The target was a PE domain-containing protein from Streptomyces, possibly a single domain of it.

Target sequence: MSDIEALLEELRSLPATRASSARDIEALLAGVKSAAGRWADVLYEIHESAQGLVGPRAEAALEVAFRRAEESYVELEIALSDCVRPPGR

Starting nanobody (the binder), numbered sequentially along the chain: QVQLQESGGGLVQPGGSLRLSCAASGRTFSRRPMSWFRQAPGKEREFVATAYSSVDVTFYADSVQGRFTVSRDNAKNTVYLQMNSLKPEDTAVYYCAISRGWDYDSGYAYWGQGTQVTVSS

This is the structural model for those sequences.
């Protein structure tokens, strides 16, 4: 399965329910985090594949795009981890 | 092809410290996340920590949070696991692994051979 096909599967499986509880938010965040991870996979491969095929400005922009996708994934992981923590702990 | 070699394990008393190293050789240790795992005899392998190449954030299992620290030496292609305040339940073979992708469900592409850590009186 390609990285793009994997991302599409993750997006299609996202909960349709609007978040109205802590449990709804946890479910949505889990799906969104997984999709963000697949998006980081896509940008990583584009960045690697573009080496030597595009100009220096494009290469630098792709590096930044990948870095920000990784950062987005990591922040979603933090958010999900905090949601599953019991209150007062 | 990537090869991972852990080192630094050993026998230590409770409350002691150890520093594990994971040296990577080969082309593909570049931008992928790296994780530490451990496996005690008769138990399933469990997650310990993950570090990312482009972000200074690290994740730790709850059982090691505040006691273990991951760091990296880019010049040596080596990542470290500093283990402080060790407990007998930390006894395990410790493995490093390079992720296949950023989603943890993608699994791990490369694993080291492991290094034994034993915490006992």
């Amino acid at each position: 399965m390609s990285d793009i096909e994997a991302l599409l599967e993750e997006l299609r499986s996202l909960p349709a329910t609007r978040a109205s509880s802590a449990r709804d938010i946890e479910a949505l965040l889990a799906g969104v985090k997984s999709a963000a991870g697949r998006w980081a996979d896509v940008l990583y491969e584009i960045h690697e594949s573009a080496q030597g095929l595009v100009g220096p400005r494009a290469e630098a922009a792709l590096e930044v795009a990948f870095r920000r996708a990784e950062e987005s994934y990591v922040e979603l992981e933090i958010a999900l981890s905090d949601c599953v923590r019991p209150p007062g702990r | 092809q990537v090869q991972l070699q852990e080192s630094g394990g050993g026998l230590v008393q409770p409350g002691g410290s150890l520093r594990l190293s994971c040296a990577a050789s080969g082309r593909t240790f570049s931008r992928r996340p790296m994780s530490w795992f451990r496996q005690a005899p008769g138990k399933e392998r469990e997650f310990v920590a993950t570090a990312y190449s482009s972000v200074d954030v690290t994740f730790y299992a709850d059982s090691v949070q505040g006691r273990f620290t991951v760091s990296r030496d880019n010049a040596k292609n080596t990542v470290y696991l500093q283990m402080n305040s060790l407990k007998p339940e930390d006894t395990a073979v410790y493995y490093c692994a390079i992720s296949r992708g950023w989603d943890y469900d993608s699994g791990y592409a490369y694993w080291g051979q492991g290094t034994q850590v034993t915490v006992s009186s």

The structures and binding effects described here were computational predictions, not measurements.

The first mutant was W102V/D105T, in the binder's CDR3. W102 had lain against target G37, A40, D41, Y44, F66 and E70, while D105 had no stable partner. Carrying both substitutions, the binder was predicted to bind better, and it became the template, the best design so far. V102 kept the backbone hydrogen bond to D41 and packed against G37, A40, F66, E70 and Y73; T105 stayed free. Binder D103 gained a hydrogen bond to target Y73 and moved away from the like-charged E10. A smaller side chain may have let the loop settle, although neither substitution was tested alone.

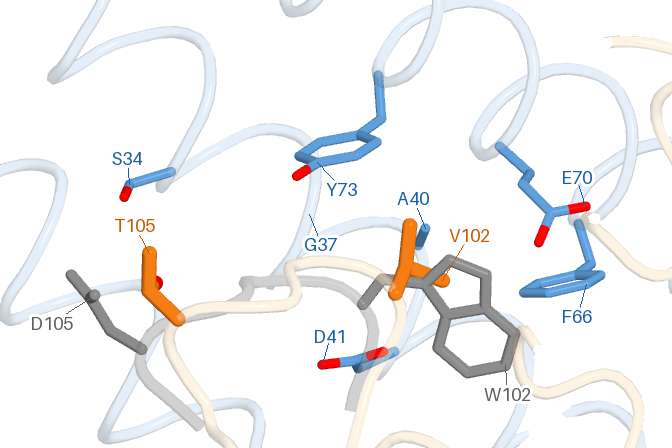
W102V/D105T near target G37, A40, D41, F66 and Y73, with old side chains gray, new ones orange and target residues blue. Here and below, any dashes link polar atoms that lie close in one sampled model; the discussion ignores those that don't recur across predictions.

D103Y replaced a CDR3 aspartate that formed a salt bridge with target K33 and hydrogen bonds with S34 and Y73. The substitution appeared in the model to impair binding severely. No reliable pose emerged, probably because a bulky, neutral ring could not reproduce the carboxylate's polar interactions.

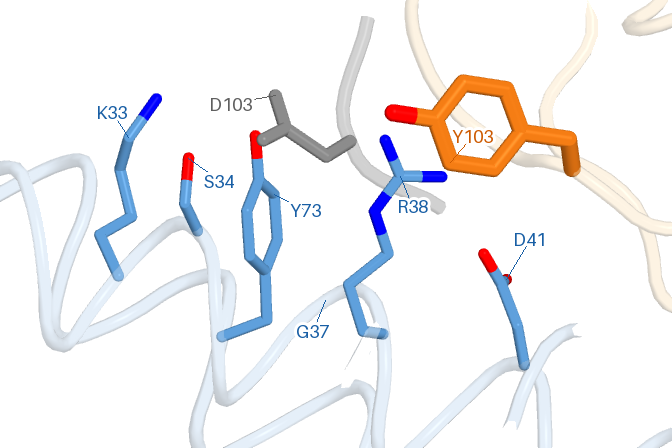
D103Y, overlaid on the template's pose, near target K33, S34 and Y73.

In F59W/T105I, the CDR2 phenylalanine had rested on target V74, E77 and I78, and T105 had no lasting contact. Were the binder to adopt this pair, the expected result would be a loss of binding. The mutant could not be placed with confidence. Tryptophan may have been too large for that patch, but the isoleucine could also have contributed.

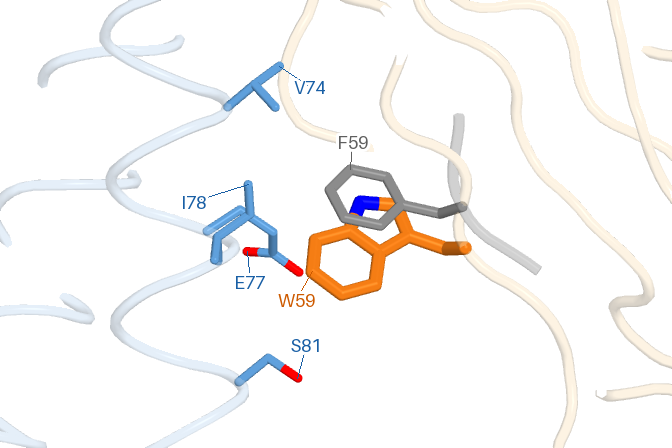
F59W beside target V74, E77 and I78.

S53R/S54I/G101S altered two CDR2 serines and a CDR3 glycine. S53 had grazed target F66 and E70, S54 had touched R67 and hydrogen-bonded to E70, and G101 had brushed D41. The predicted outcome was a wash, and the template was retained. I54 packed against F66 and R67, S101 bonded to D41, and R53 found no partner. These gains were perhaps offset by losses, including the bonds from position 54 to E70 and the salt bridge from binder D103 to K33.

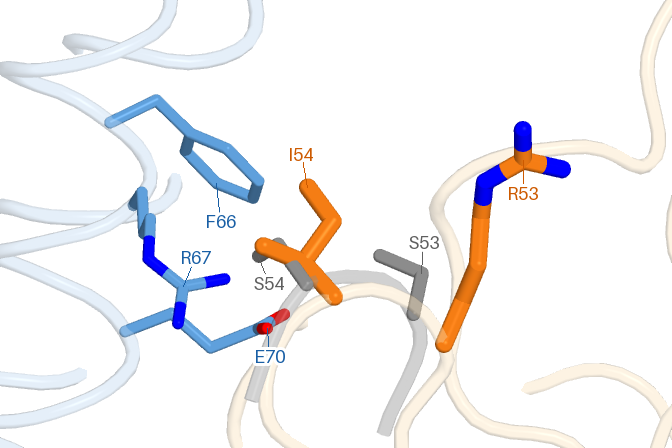
S54I and S53R near target F66, R67 and E70.

S30W/V55R changed a CDR1 serine just within reach of target Y44 and a CDR2 valine lying against E70 and E71. With these substitutions, the binder was predicted to bind less well than the template. W30 made no stable contact. R55 formed a salt bridge with target E75, but binder S54 lost its R67 contact and backbone bond to E70, and F59 left V74. The new charge pair apparently did not repay the disturbance to CDR2.

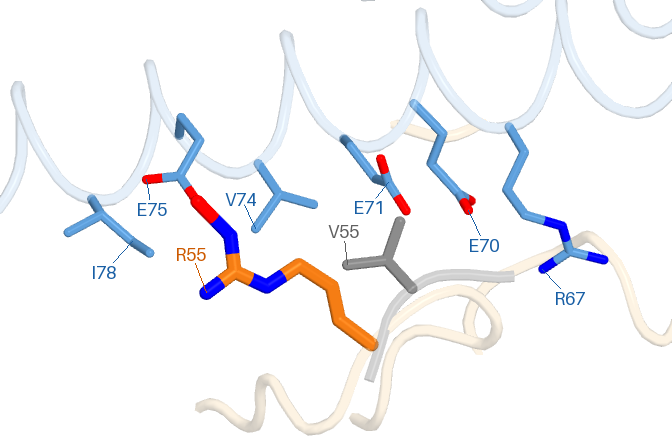
V55R among target E70, E71, V74 and E75.

V57T altered a CDR2 residue in contact with target V74. As modeled, it enhanced binding, and the mutant became the template. Threonine, similar in shape to valine, kept the same contact. The contacts did not explain the gain, although a hydroxyl might suit a partly exposed position.

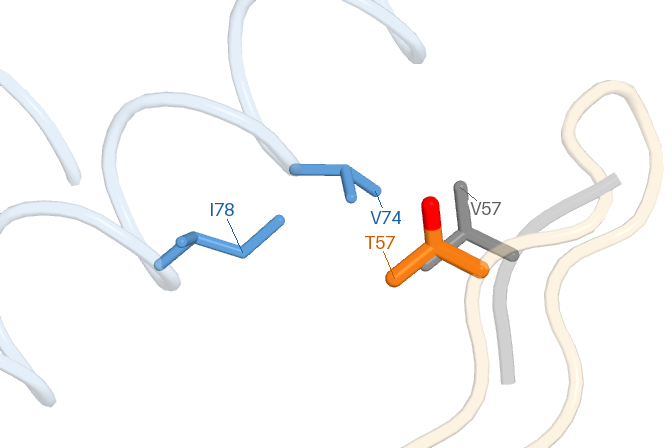
V57T beside target V74 and I78.

R31A/Y52L/S54W spanned CDR1 and CDR2. R31 had touched target Y44 and F66 and formed a salt bridge with E63, Y52 had covered E70, Y73 and V74, and S54 had engaged R67 and E70. The expected result was improved binding, so all three were carried forward. A31 still touched Y44 and F66, L52 reached only E70, and W54 packed against E63 and F66, with a backbone bond to R67. Binder Y104 gained packing on Y73 and a hydrogen bond to E77, while R32 lost D41 and Y44. The new aromatic contacts may have outweighed the lost salt bridges, but no single substitution could be credited.

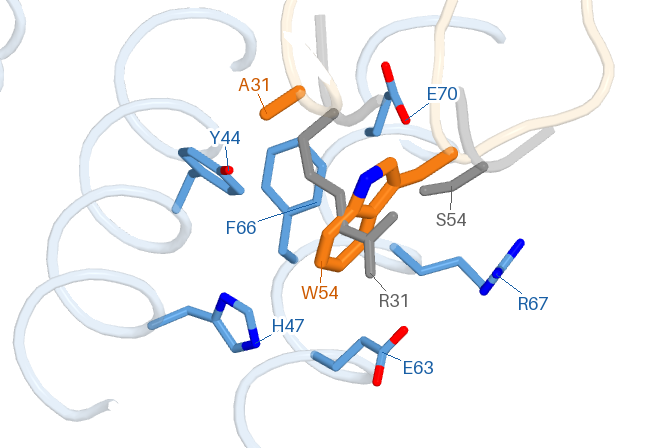
S54W and R31A near target Y44, E63, F66 and R67.

In S30G/Y104R, S30 had no steady partner, whereas CDR3's Y104 had packed against and hydrogen-bonded to target Y73 and E77. The computed outcome relative to the template was a large loss. G30 only grazed Y44. R104 formed a salt bridge with E77 but gave up Y73, and CDR2 lost contacts with E70 and I78. Charge seemed a poor replacement for the ring.

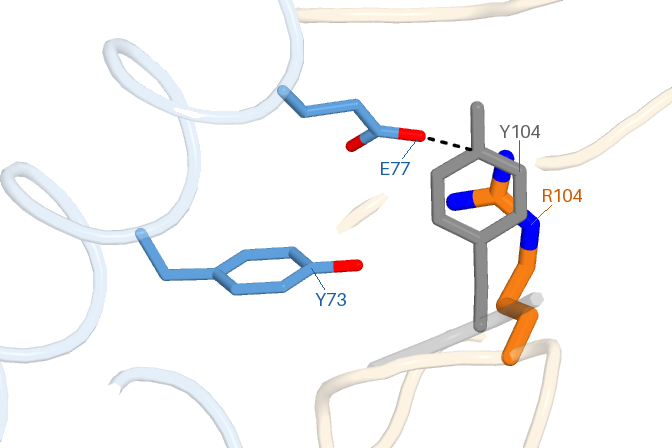
Y104R beside target Y73 and E77.

W54G/Y104L removed two aromatic side chains, one lying on target E63 and F66, the other on Y73 and E77. Carrying this pair, the binder was predicted to be greatly impaired. It had no dependable pose, plausibly because both CDR2 and CDR3 had lost packing surface.

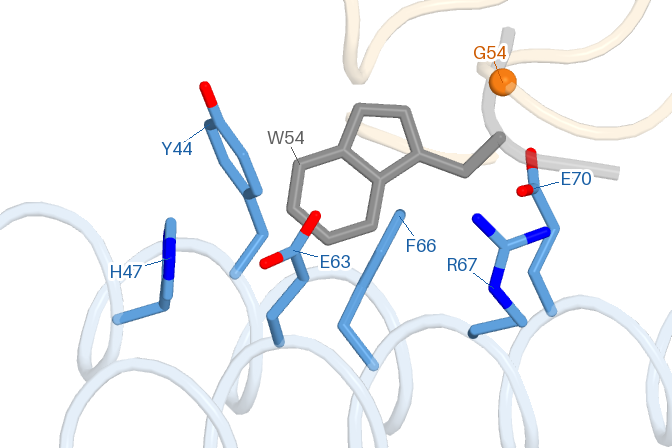
W54G, overlaid on the template's pose, near target E63, F66 and R67.

L52F/W54S changed the leucine touching target E70 and the tryptophan touching E63, F66 and R67. The model indicated enhanced binding, and this mutant became the template. F52 covered E70, Y73 and V74, as the original tyrosine had, and binder S53 and S54 both hydrogen-bonded to E70. A ring at 52 together with a small hydroxyl at 54 evidently suited this stretch of helix.

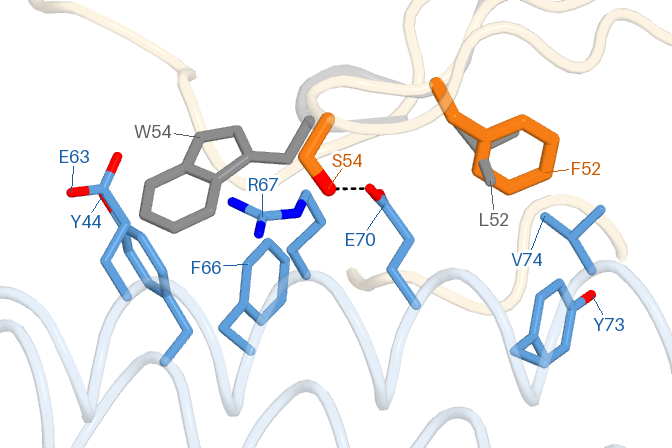
W54S and L52F near target R67, E70, Y73 and V74.

F52Q/T105N replaced that ring on target E70, Y73 and V74, along with a threonine now hydrogen-bonded to K33. Were the binder to take on both, a large loss of binding would be expected. The pose shifted, leaving Q52 only brushing E77 and N105 without a partner. Polar glutamine probably could not supply the nonpolar packing, though the lost K33 bond may also have mattered.

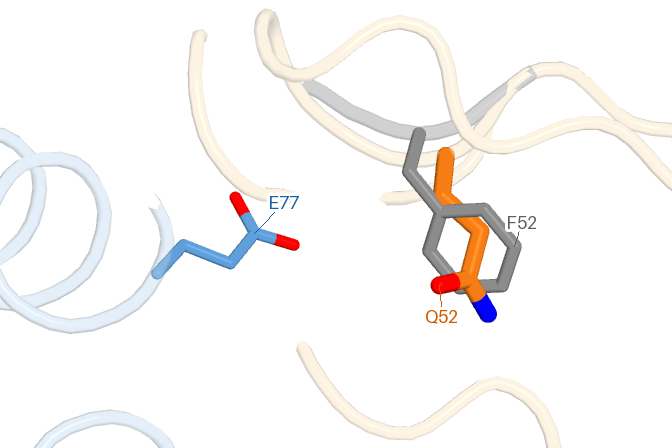
F52Q near target E77, with the template laid onto the mutant's pose.

V102L lengthened the CDR3 side chain seated against target G37, A40, F66 and Y73. The predicted outcome was a large loss. L102 kept the backbone bond to D41 and touched G37, E70 and Y73 but not A40 or F66, and binder Y104 no longer packed on Y73. This single substitution suggested that compact, branched valine fitted the site more closely.

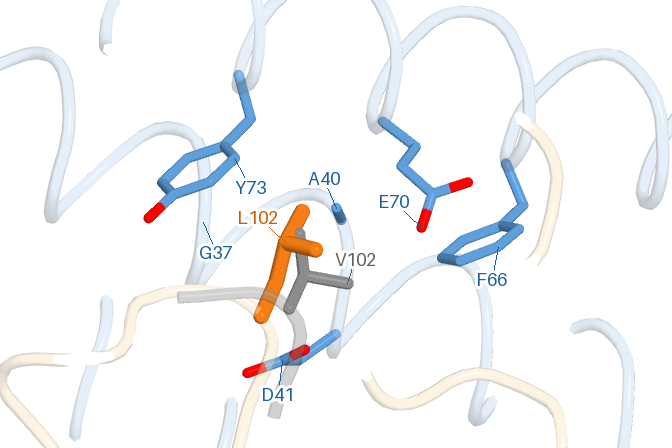
V102L among target G37, A40, F66, E70 and Y73.

In S30Q/T57I/Y104L, S30 had hydrogen-bonded to target Y44, T57 had touched V74, and Y104 had engaged Y73 and E77. With all three, the binder was predicted to bind far less well. I57 added contact with I78, but Q30 lost the hydrogen bond and L104 made only a backbone bond to Y73. The extra packing at 57 apparently could not compensate.

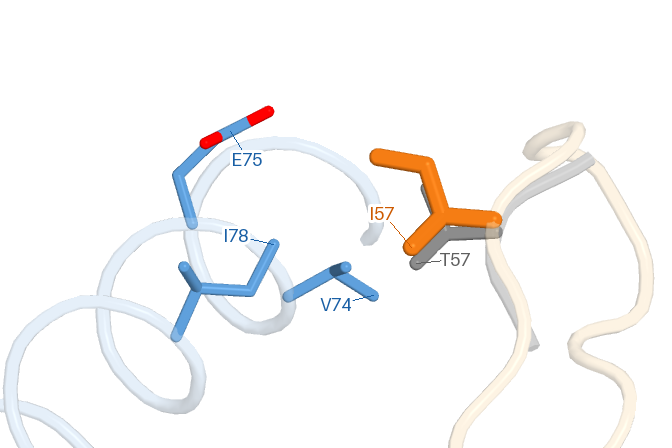
T57I beside target V74 and I78.

T57L/Y104V again changed the threonine on target V74 and the tyrosine on Y73 and E77. In the model, it impaired binding. L57 spread across E70, E71 and V74, while binder V55 lost E70 and E71, and A31 lost F66. V104 made only a backbone bond to Y73. Leucine may have displaced its neighbor, and the tyrosine's packing was again missing.

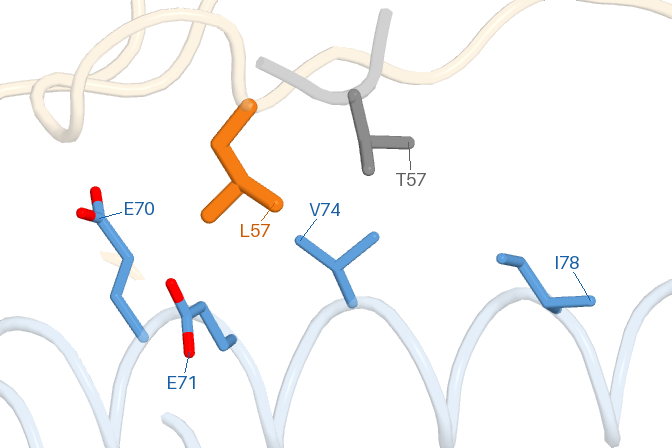
T57L among target E70, E71 and V74.

A31L/S54A altered the alanine against target Y44 and F66 and the serine engaging R67 and E70. The expected result was weaker binding. L31 touched only Y44, and A54 kept R67 and the backbone bond to E70 but lacked the side-chain bond. Either loss could have been responsible.

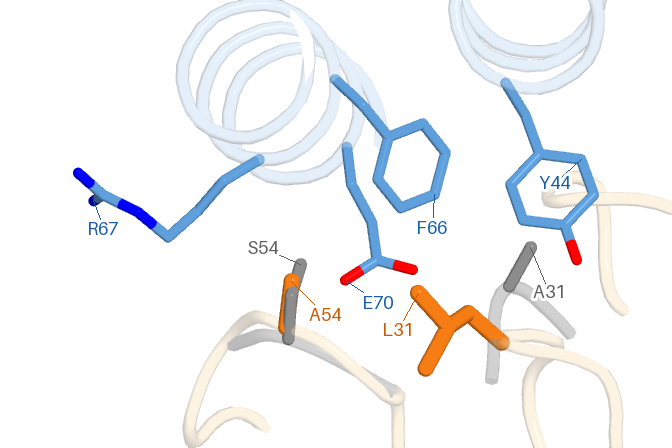
S54A and A31L near target Y44, F66, R67 and E70.

F52P/F59M/V102A changed three packing residues, which had lain respectively on target E70, Y73 and V74; on V74, E77 and I78; and on G37, A40, F66 and Y73. The predicted outcome was a large loss. No trustworthy pose was found, presumably because so much packing was altered at once, and proline may also have distorted CDR2.

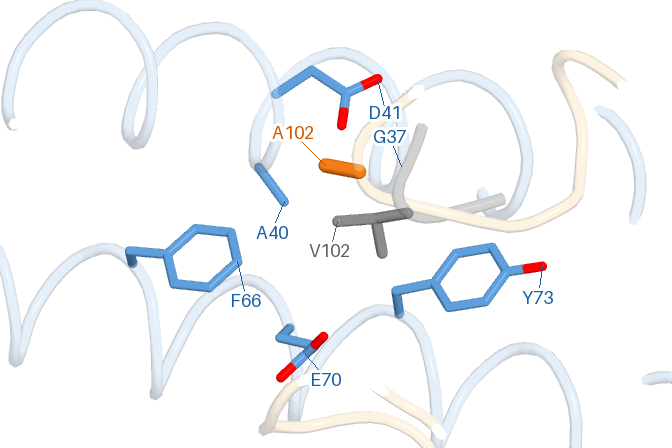
V102A, overlaid on the template's pose, near target G37, A40, F66 and Y73.

The best design was therefore the template established by L52F/W54S. It differed from the start by R31A/Y52F/V57T/W102V/D105T and was predicted to bind far better, with a confidently modeled interface.

Final sequence: QVQLQESGGGLVQPGGSLRLSCAASGRTFSARPMSWFRQAPGKEREFVATAFSSVDTTFYADSVQGRFTVSRDNAKNTVYLQMNSLKPEDTAVYYCAISRGVDYTSGYAYWGQGTQVTVSS

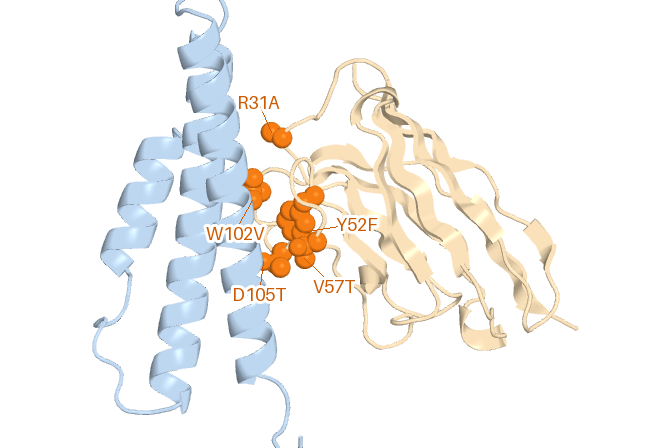
The final complex, with the target pale blue, the binder pale orange and side chains differing from the start as orange spheres.

Overall, the predictions favored aromatic binder residues along the target's helical Y73, V74, E77 and I78 surface: phenylalanine at 52 and 59, and tyrosine at 104. They favored valine at 102 against G37, A40 and F66, and aspartate at 103 bonding to Y73. Small residues completed the interface, with serines 53 and 54 bonding to E70, V55 on E70 and E71, T57 on V74, S30 and A31 near Y44, and T105 bonding to K33. Position 54 tolerated bulk in some combinations.

The predictions most clearly disfavored leucine at 102 and tyrosine at 103, each tested alone. Mutants that replaced Y104, put glutamine or proline at 52, changed F59 or enlarged 57 also fared worse, though always with other substitutions present. Mutants that added arginine to pair with the target's glutamates were likewise predicted to bind less well, suggesting that close fit mattered more here than added charge.